# Changing an antibody Fv against a stress-response A/B barrel protein

The surface covered by this antibody was a mostly helical patch bordered by loops, with histidines and charged side chains lying among hydrophobic ones. It belonged to a stress-response A/B barrel domain-containing protein from leotiomyceta.

Target sequence, possibly one domain of the protein: MTVVHIVLFKFRPDVDESHRKTFVKELKALKSLSCVKDQRLVVGGPSITDPIERSKGYQIALLSFHQDPAALAEYQASSEHHRQVTV

Starting Fv: VH: EVQLVESGGVLVKPGGSLKLSCAASGFTFNNFYMSWVRQTPEKRLEWVATINSDGSKTYYTDDVKGRFTVSRDNARNNLFLQMSHLRSEDTGIYYCSRNTFLGAFQFWGRGTTLTVSS VL: DIQMTQSPTSLSVSVGETVTITCRISENKRLLIAWYQQKEGKSPQLLVYADDLLADGVPSRFSGSGSGTQYSLKINSLQSEDFGNYYCQHDKNNLSTFGGGTKVEIK

The two are predicted to dock like this:
Amino acid sequence: MTVVHIVLFKFRPDVDESHRKTFVKELKALKSLSCVKDQRLVVGGPSITDPIERSKGYQIALLSFHQDPAALAEYQASSEHHRQVTV
Amino acid sequence: EVQLVESGGVLVKPGGSLKLSCAASGFTFNNFYMSWVRQTPEKRLEWVATINSDGSKTYYTDDVKGRFTVSRDNARNNLFLQMSHLRSEDTGIYYCSRNTFLGAFQFWGRGTTLTVSS
Amino acid sequence: DIQMTQSPTSLSVSVGETVTITCRISENKRLLIAWYQQKEGKSPQLLVYADDLLADGVPSRFSGSGSGTQYSLKINSLQSEDFGNYYCQHDKNNLSTFGGGTKVEIK
Repeated sequence: MTVVHIVLFKFRPDVDESHRKTFVKELKALKSLSCVKDQRLVVGGPSITDPIERSKGYQIALLSFHQDPAALAEYQASSEHHRQVTV
Repeated sequence: EVQLVESGGVLVKPGGSLKLSCAASGFTFNNFYMSWVRQTPEKRLEWVATINSDGSKTYYTDDVKGRFTVSRDNARNNLFLQMSHLRSEDTGIYYCSRNTFLGAFQFWGRGTTLTVSS
Repeated sequence: DIQMTQSPTSLSVSVGETVTITCRISENKRLLIAWYQQKEGKSPQLLVYADDLLADGVPSRFSGSGSGTQYSLKINSLQSEDFGNYYCQHDKNNLSTFGGGTKVEIK
């Protein structure tokens, strides 16, 4: 059964805009992993929610599709470094 | 500009201990995972250890588990590698590196040379 | 767990030639591979990571690709400053592995 994976990201306050752009660029690169079904990985943002508190301050969203729970676990193992700058 | 400066490499006898340091500048140090990578005399590259941004998680290659400890001081922008029970196969150039968000090694210092020999 | 085999071990080529270096992995799964250049007496430098992401300051004559178990670094129209050692690398679950290296030298 296909697994739909949804993640919301919030940057730590000291992460500058250049670093945030690199985060998004490198997050999008994960679509090429075999554990992402049919390269279906989408990154949305920055949030246009106003005021941002309506979405609890989250700024970036990811939606990805995986063949099964094992593929999702493999994806999470490959995306760990994105926790460098998020809360 | 990003700078990484390793220090502490010397000649040490087998079984000895040594602490390597890496001074970082030119970036927000606590925003990044940091790594140690070594190069053998045969020119092979070997990843040694990685530490997460706040130092709460550490990762080691199997060969060094139980002998090496990676740590960081975010207030002073320093990365450390404490080594014990050193073996001749630990001989090499030790590089400090800053990770990308995909686990690559983006910036490298110039390295510090450790020789483990009788 | 994942074994990486880099080939060839060495290449002898002339300036202006196109060079391809290959890294094969033991599992038939698409991974994100990084490539490094090391010139004699210098530290390694990141060239390419994840398919087509060039590191800052890397010339566009360098490109990476991958399919199944095989990943490649391509150098179009090799320049004299491109001679040196090249390494592939992957990271999974914060565990990194390098290939054995490829020496690219003047013919």

Every structure here was predicted, and every effect came from comparing modelled interfaces, so nothing was measured. Binder residues carry H: for the heavy chain or L: for the light chain, and target residues have no prefix. Numbering is sequential along each chain. Each round started from the best design so far, called the baseline.

## Round 1: H:Asn99Thr/H:Phe101Ser

Both changes fell in CDR-H3. H:Asn99 rested against His81, while H:Phe101 nestled among His19, Thr22, Phe23, Glu26, His82, Gln84 and Val85, with backbone hydrogen bonds to Glu26 and His82.

The variant was a far poorer predicted binder and had no reliable pose. Removing such a well-surrounded ring was the likeliest cause, although the changes were not separated.

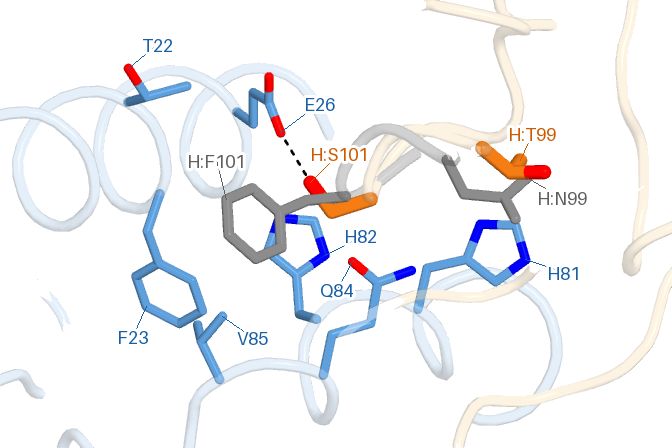
H:Phe101Ser/H:Asn99Thr near Phe23, Glu26, His81 and His82, with old side chains gray, new ones orange and target residues blue. Dashes in these pictures mark polar contacts in a single prediction; the text counts only contacts that most of the models share.

## Round 2: H:Phe32Tyr/H:Tyr33Trp/L:Leu31Thr

In CDR-H1, H:Phe32 lay against His19, and H:Tyr33 contacted His81 and hydrogen-bonded to Glu80 and, through its backbone, Gln84. In CDR-L1, L:Leu31 only grazed Leu33.

This combination underperformed badly in silico. The Fv could not be placed with confidence, so no contacts showed which change was responsible.

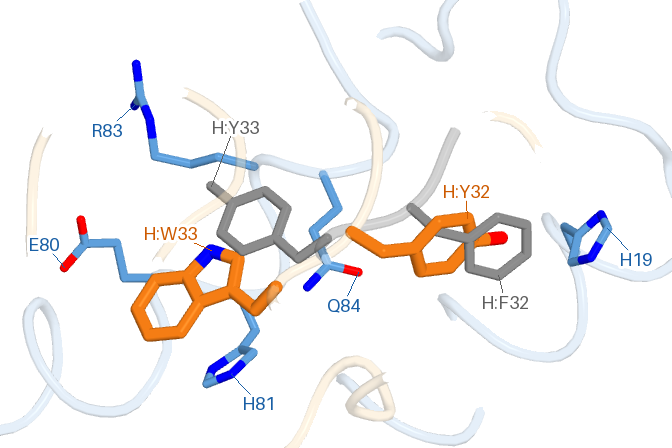
H:Tyr33Trp/H:Phe32Tyr beside His19, Glu80, His81 and Gln84.

## Round 3: H:Phe32Tyr/H:Tyr33Trp/H:Asn99Gln

The same CDR-H1 changes, facing His19, Glu80, His81 and Gln84, now came with a longer amide in place of H:Asn99, next to His81.

Together they were predicted to destabilize the complex. H:Tyr32 gained a hydrogen bond to His19 and H:Gln99 one to His81, but H:Trp33 kept only packing against Glu80 and His81. Bonds from H:Asn31 to Asp14 and H:Ser53 to Gln84 also vanished, and the losses may have outweighed the gains.

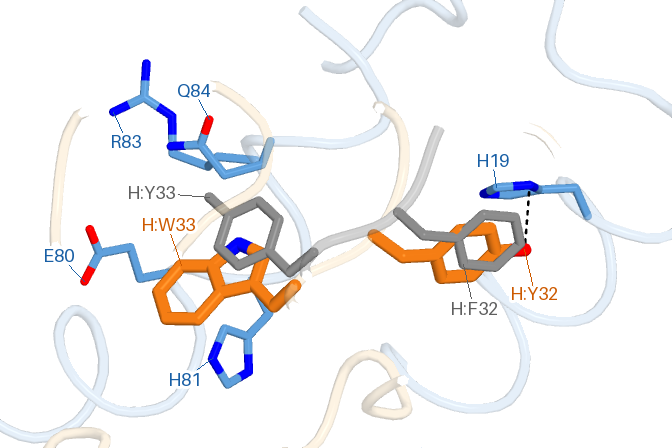
H:Tyr33Trp/H:Phe32Tyr with His19, Glu80, His81 and Arg83.

## Round 4: L:Asp91Tyr

L:Asp91 in CDR-L3, which made only glancing contact with His81, became a large aromatic residue.

Predicted binding fell sharply, and no dependable pose emerged. Little direct contact was at stake, so the ring may have crowded the interface or disturbed its own loop.

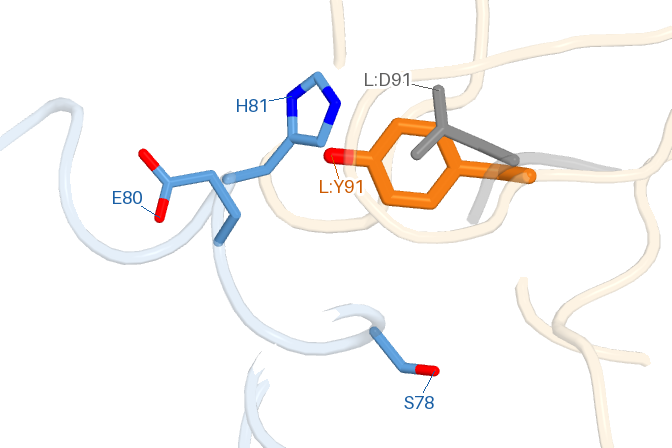
L:Asp91Tyr laid onto the baseline pose, near Ser78, Glu80 and His81.

## Round 5: H:Ser53Tyr

This change replaced a CDR-H2 serine that hydrogen-bonded to the backbone of Gln84.

The variant performed about level with the baseline in silico and was not kept. The tyrosine lay against Arg12, Arg83 and Gln84, and H:Lys57 gained a salt bridge to Glu80. These contacts apparently just compensated for the lost hydrogen bond.

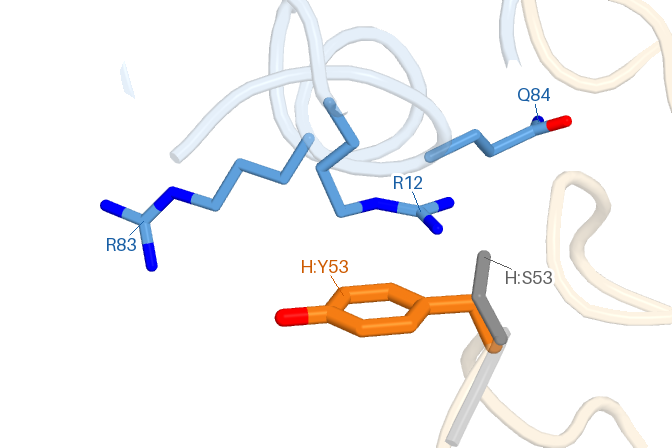
H:Ser53Tyr beside Arg12, Arg83 and Gln84.

## Round 6: L:Leu32Val/L:Asp51Glu/L:Asp91Ala

Each light-chain CDR received a change. L:Leu32 sat against the target's Leu30 and Leu33, L:Asp51 had no consistent partner, and L:Asp91 brushed past His81.

The set was predicted to destabilize the complex severely, leaving its geometry uncertain. The shorter valine may have failed to reach the target's leucines, but either aspartate change could also have contributed.

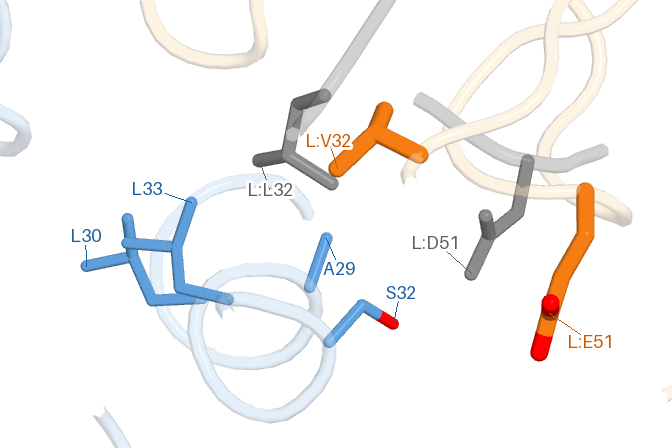
L:Leu32Val/L:Asp51Glu near Ala29, Leu30, Ser32 and Leu33.

## Round 7: L:Arg30Pro

L:Arg30 in CDR-L1 lay against Ser34 and held it through main-chain hydrogen bonds.

Proline made a much poorer predicted binder, with no trustworthy pose. It lacks a backbone NH and restricts loop shape, so it probably disrupted the pairing with this target loop.

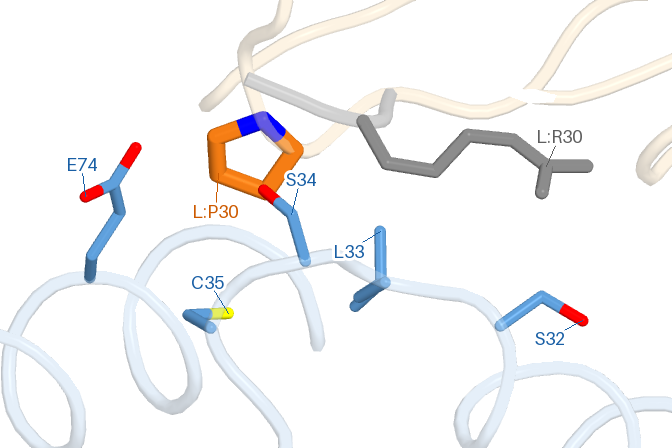
L:Arg30Pro beside Ser32, Leu33, Ser34 and Cys35.

## Round 8: H:Asn99Asp

H:Asn99, resting on His81, was exchanged for an acid of nearly identical shape.

The variant underperformed by a wide margin in silico and found no convincing placement. Since size hardly differed, the likely problem was a negative charge in a sheltered position, or loss of the amide's hydrogen-bond donor.

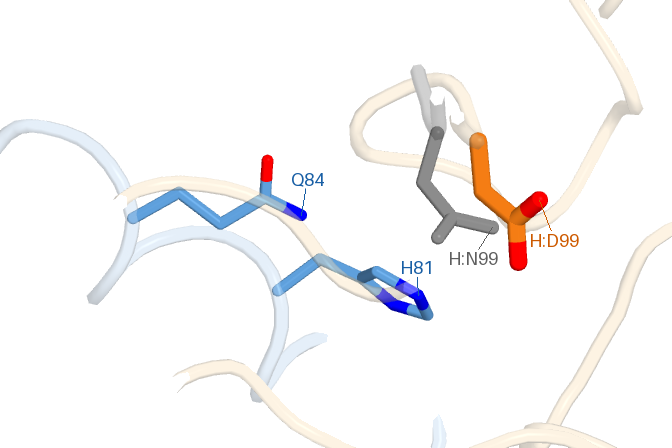
H:Asn99Asp near His81 and Gln84.

## Round 9: H:Thr100Tyr/L:Leu32Tyr

Tyrosines replaced H:Thr100, whose backbone bonded to Gln84, and L:Leu32, which met Leu30 and Leu33.

A large destabilization was predicted, and the binding mode was unresolved. Either ring could have been too bulky for its space.

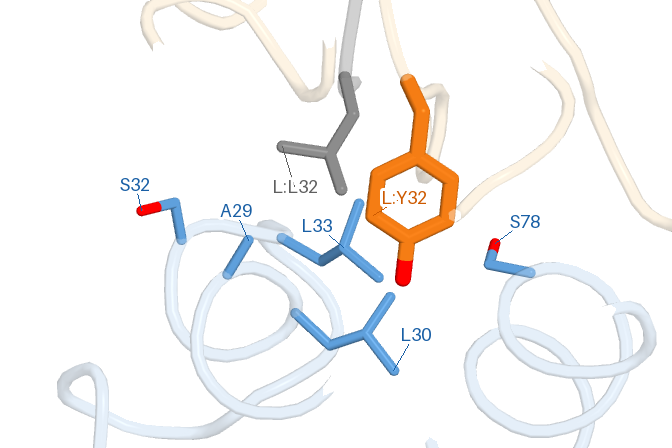
L:Leu32Tyr laid onto the baseline pose, near Leu30, Leu33 and Ser78.

## Round 10: H:Phe32Tyr/H:Tyr33Trp/L:Asp51Asn

The CDR-H1 aromatics facing His19, Glu80, His81 and Gln84 were changed again, this time with L:Asp51, a CDR-L2 acid lacking any stable target contact.

This variant outperformed the starting design in silico and became the baseline. H:Tyr32 hydrogen-bonded to His19, H:Trp33 covered Glu80, His81 and Gln84, and L:Asn51 grazed Ser32. Glu80 lost its bond to H:Tyr33 but gained a salt bridge with H:Lys57 and a hydrogen bond with H:Tyr59. H:Ser53 and H:Thr100 lost their bonds to Gln84.

The same aromatic pair had appeared in two poorer variants, which suggested that neutralizing L:Asp51 mattered.

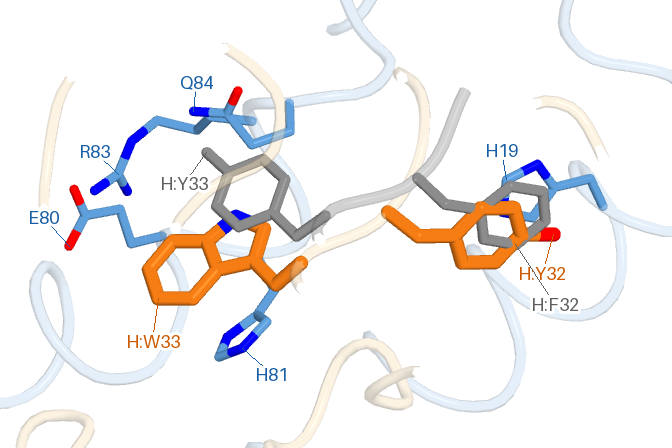
H:Tyr33Trp/H:Phe32Tyr among His19, Glu80, His81 and Gln84.

## Round 11: H:Trp33Phe/H:Phe101Ser/L:Leu54Arg

These changes shrank H:Trp33, over Glu80, His81 and Gln84, and removed the H:Phe101 ring from its pocket around Phe23 and His82. L:Leu54 in CDR-L2 only skimmed Lys25.

The result was a poorer predicted binder. H:Ser101 bonded to Glu26 and touched His81 and His82, but no longer reached His19, Thr22, Phe23 or Val85. H:Phe33 lost Gln84, and L:Arg54 stayed peripheral. Reduced aromatic packing was the most plausible explanation.

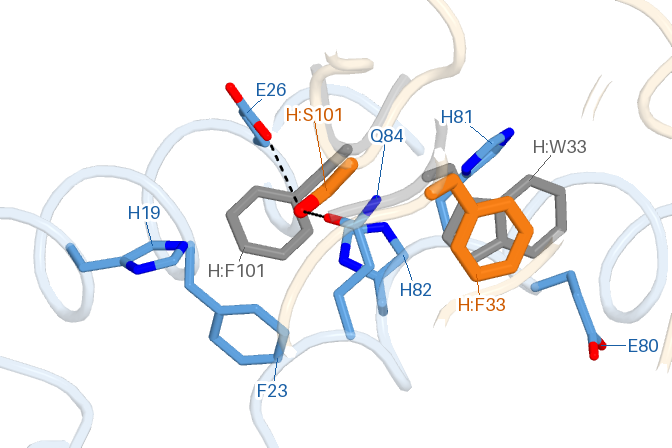
H:Phe101Ser/H:Trp33Phe with Phe23, Glu26, Glu80, His81 and His82.

## Round 12: H:Asn31Lys/H:Ser53Asp

Charges were introduced at H:Asn31 in CDR-H1, which leaned on His19, and H:Ser53, which now leaned on Gln84.

The pair underperformed in silico. H:Asp53 formed a salt bridge with Arg83, but H:Lys31 sat against the similarly charged Arg12, which lost its bond to the H:Asn30 backbone. That repulsion may have cost more than the bridge supplied.

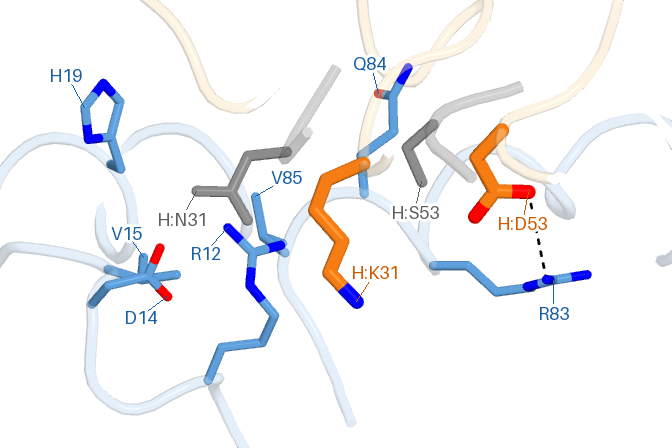
H:Asn31Lys/H:Ser53Asp near Arg12, His19, Arg83 and Gln84.

## Round 13: L:Asn94Met

L:Asn94 in CDR-L3 had been hydrogen-bonded to Glu80.

Methionine was predicted to destabilize the complex. It lay against Glu80 and His81 without replacing the bond. Covering a carboxylate with a nonpolar side chain was probably a poor exchange for giving it a donor.

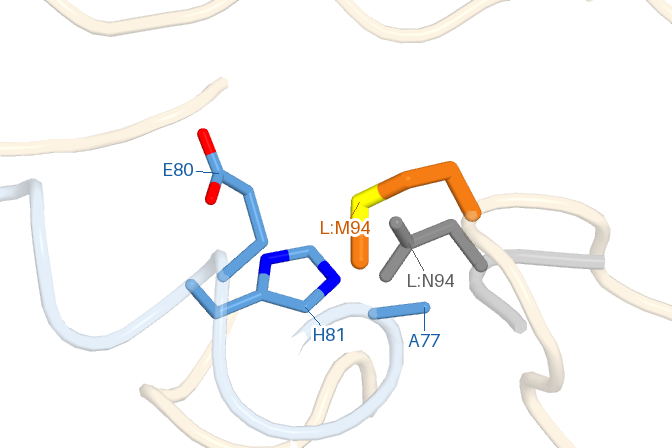
L:Asn94Met beside Ala77, Glu80 and His81.

## Round 14: H:Asn99Gln

In this baseline H:Asn99 scarcely reached His81. Glutamine kept the amide and added a methylene.

The variant was a better predicted binder and was carried forward. H:Gln99 hydrogen-bonded to His81, presumably thanks to its extra reach, while H:Asn52 and the H:Ser53 backbone gained contacts with Gln84.

This design differed from the round 3 variant only by L:Asp51Asn. That comparison showed the light-chain change helped in this setting, although its faint contact did not explain why.

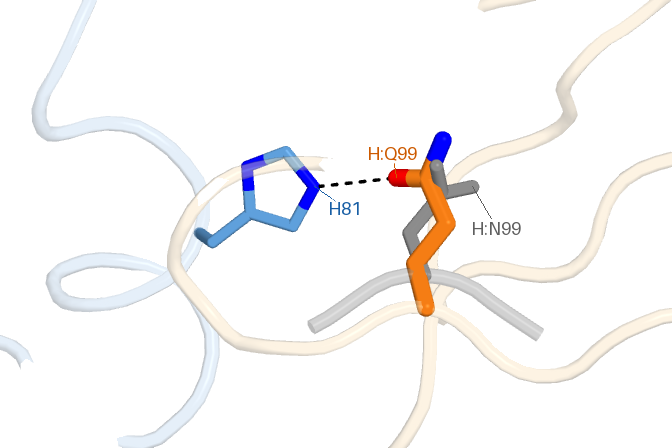
H:Asn99Gln next to His81.

## Round 15: H:Gln99Leu/L:Leu54Arg

Leucine replaced the glutamine bonded to His81, and arginine replaced L:Leu54 at the fringe of Lys25.

In silico, this pair fell short of the baseline. H:Leu99 hardly met His81, and L:Arg54 made no firmer contact with Lys25. Losing the amide was a likely cause, though a positive charge near the lysine could also have hurt.

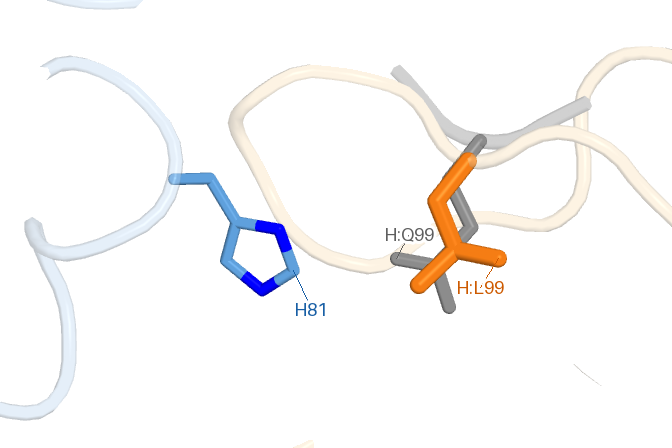
H:Gln99Leu next to His81.

## Round 16: H:Tyr32Ile/H:Trp33Arg

Two neighboring CDR-H1 aromatics were replaced. H:Tyr32 had contacted Asp16 and His19, while H:Trp33 covered Glu80, His81 and Gln84.

The changes were predicted to destabilize the complex greatly. The Fv adopted a different pose, with H:Ile32 just reaching Glu80 and H:Arg33 just reaching Ser78. The rings had probably helped to seat the heavy chain.

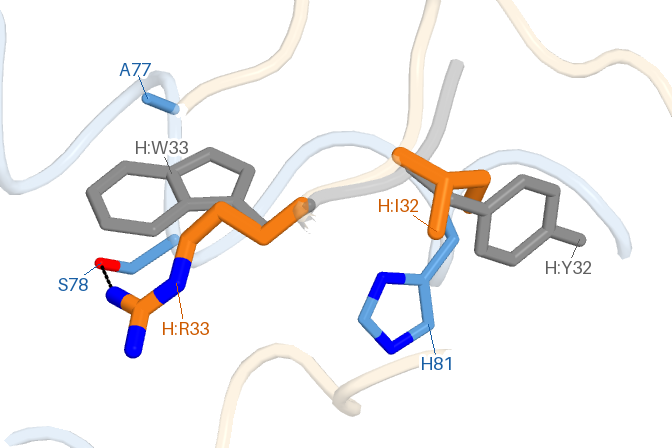
H:Trp33Arg/H:Tyr32Ile near Ala77, Ser78 and His81, with the old binder laid onto the new pose.

## Round 17: L:Asp91Ser/L:Asn93Tyr

In CDR-L3, L:Asp91 now had no persistent target contact, and L:Asn93 only brushed Ala77.

The pair outperformed the baseline in silico, and both changes were kept. L:Tyr93 settled against Ala77 and Ser78, while L:Ser91 stayed out of contact. The backbones of H:Trp33 and H:Thr100 gained bonds to His81 as H:Gln99 lost its own. Small target side chains plausibly left room for the ring, but removing the acid may have helped too.

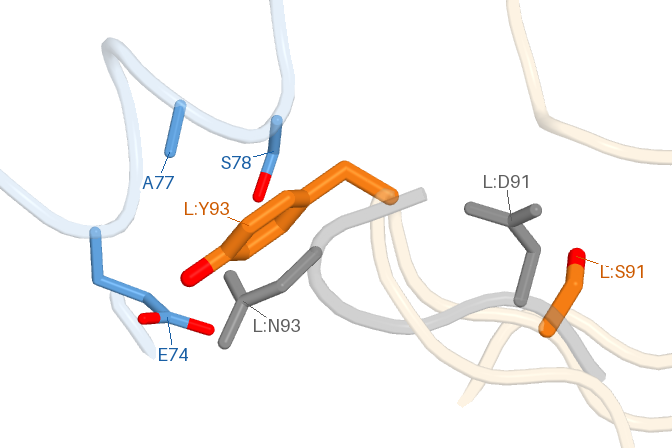
L:Asn93Tyr/L:Asp91Ser near Glu74, Ala77 and Ser78.

## Round 18: H:Tyr32Phe/L:Arg30His

H:Tyr32 hydrogen-bonded to His19. L:Arg30 lay along Ser32, Leu33, Ser34 and Gln39 and bonded to the backbones of Leu33 and Val36.

Predicted binding was essentially unchanged, so the baseline stayed. H:Phe32 kept its packing on His19 without the bond, L:His30 touched the loop only lightly, and the H:Asn31 backbone gained a bond to His81. Neither the hydroxyl nor the arginine side chain seemed essential, consistent with proline having harmed the backbone in round 7.

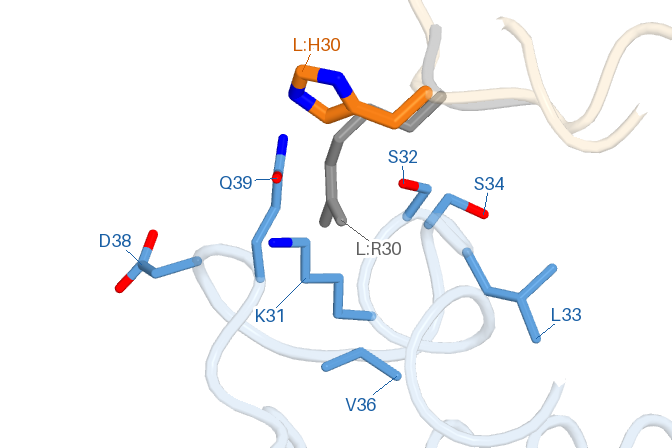
L:Arg30His beside Ser32, Leu33, Ser34, Val36 and Gln39.

## The resulting design

The best design came from round 17 and was a far better predicted binder than the start, with a confidently modelled interface. It carried H:Phe32Tyr/H:Tyr33Trp/H:Asn99Gln and L:Asp51Asn/L:Asp91Ser/L:Asn93Tyr.

Final Fv: VH: EVQLVESGGVLVKPGGSLKLSCAASGFTFNNYWMSWVRQTPEKRLEWVATINSDGSKTYYTDDVKGRFTVSRDNARNNLFLQMSHLRSEDTGIYYCSRQTFLGAFQFWGRGTTLTVSS VL: DIQMTQSPTSLSVSVGETVTITCRISENKRLLIAWYQQKEGKSPQLLVYANDLLADGVPSRFSGSGSGTQYSLKINSLQSEDFGNYYCQHSKYNLSTFGGGTKVEIK

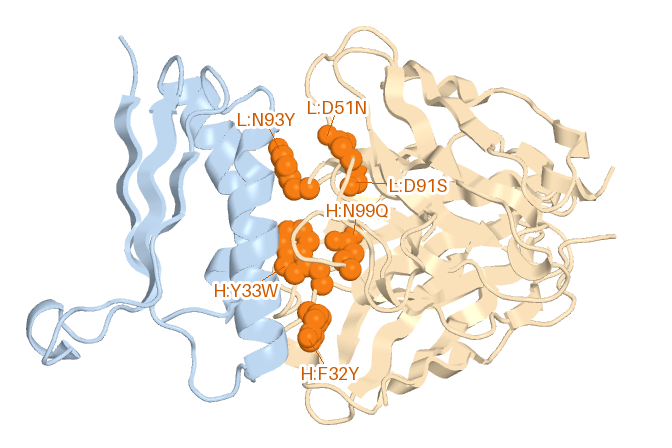
The whole final complex, with the target pale blue, the binder pale orange and side chains that differ from the start as orange spheres.

## What this target wanted from a binder

The predictions favored an aromatic center: H:Phe101 in the pocket around Phe23 and His82, tyrosine or phenylalanine at H:32 against His19, and H:Trp33 over Glu80 and His81. Around it, they favored a neutral amide at H:99, preferably glutamine once L:Asn51 was present, and polar partners for Glu80, such as H:Lys57 and L:Asn94.

On the light chain, the favored design kept L:Leu32 against Leu33, had neutral asparagine at L:51, and paired a small residue at L:91 with a ring at L:93 over Ala77 and Ser78.

Single changes argued against proline at L:30, tyrosine at L:91, methionine at L:94 and aspartate at H:99. Combined changes suggested, less directly, avoiding loss of the central rings, resizing L:Leu32, or placing a positive charge beside Arg12.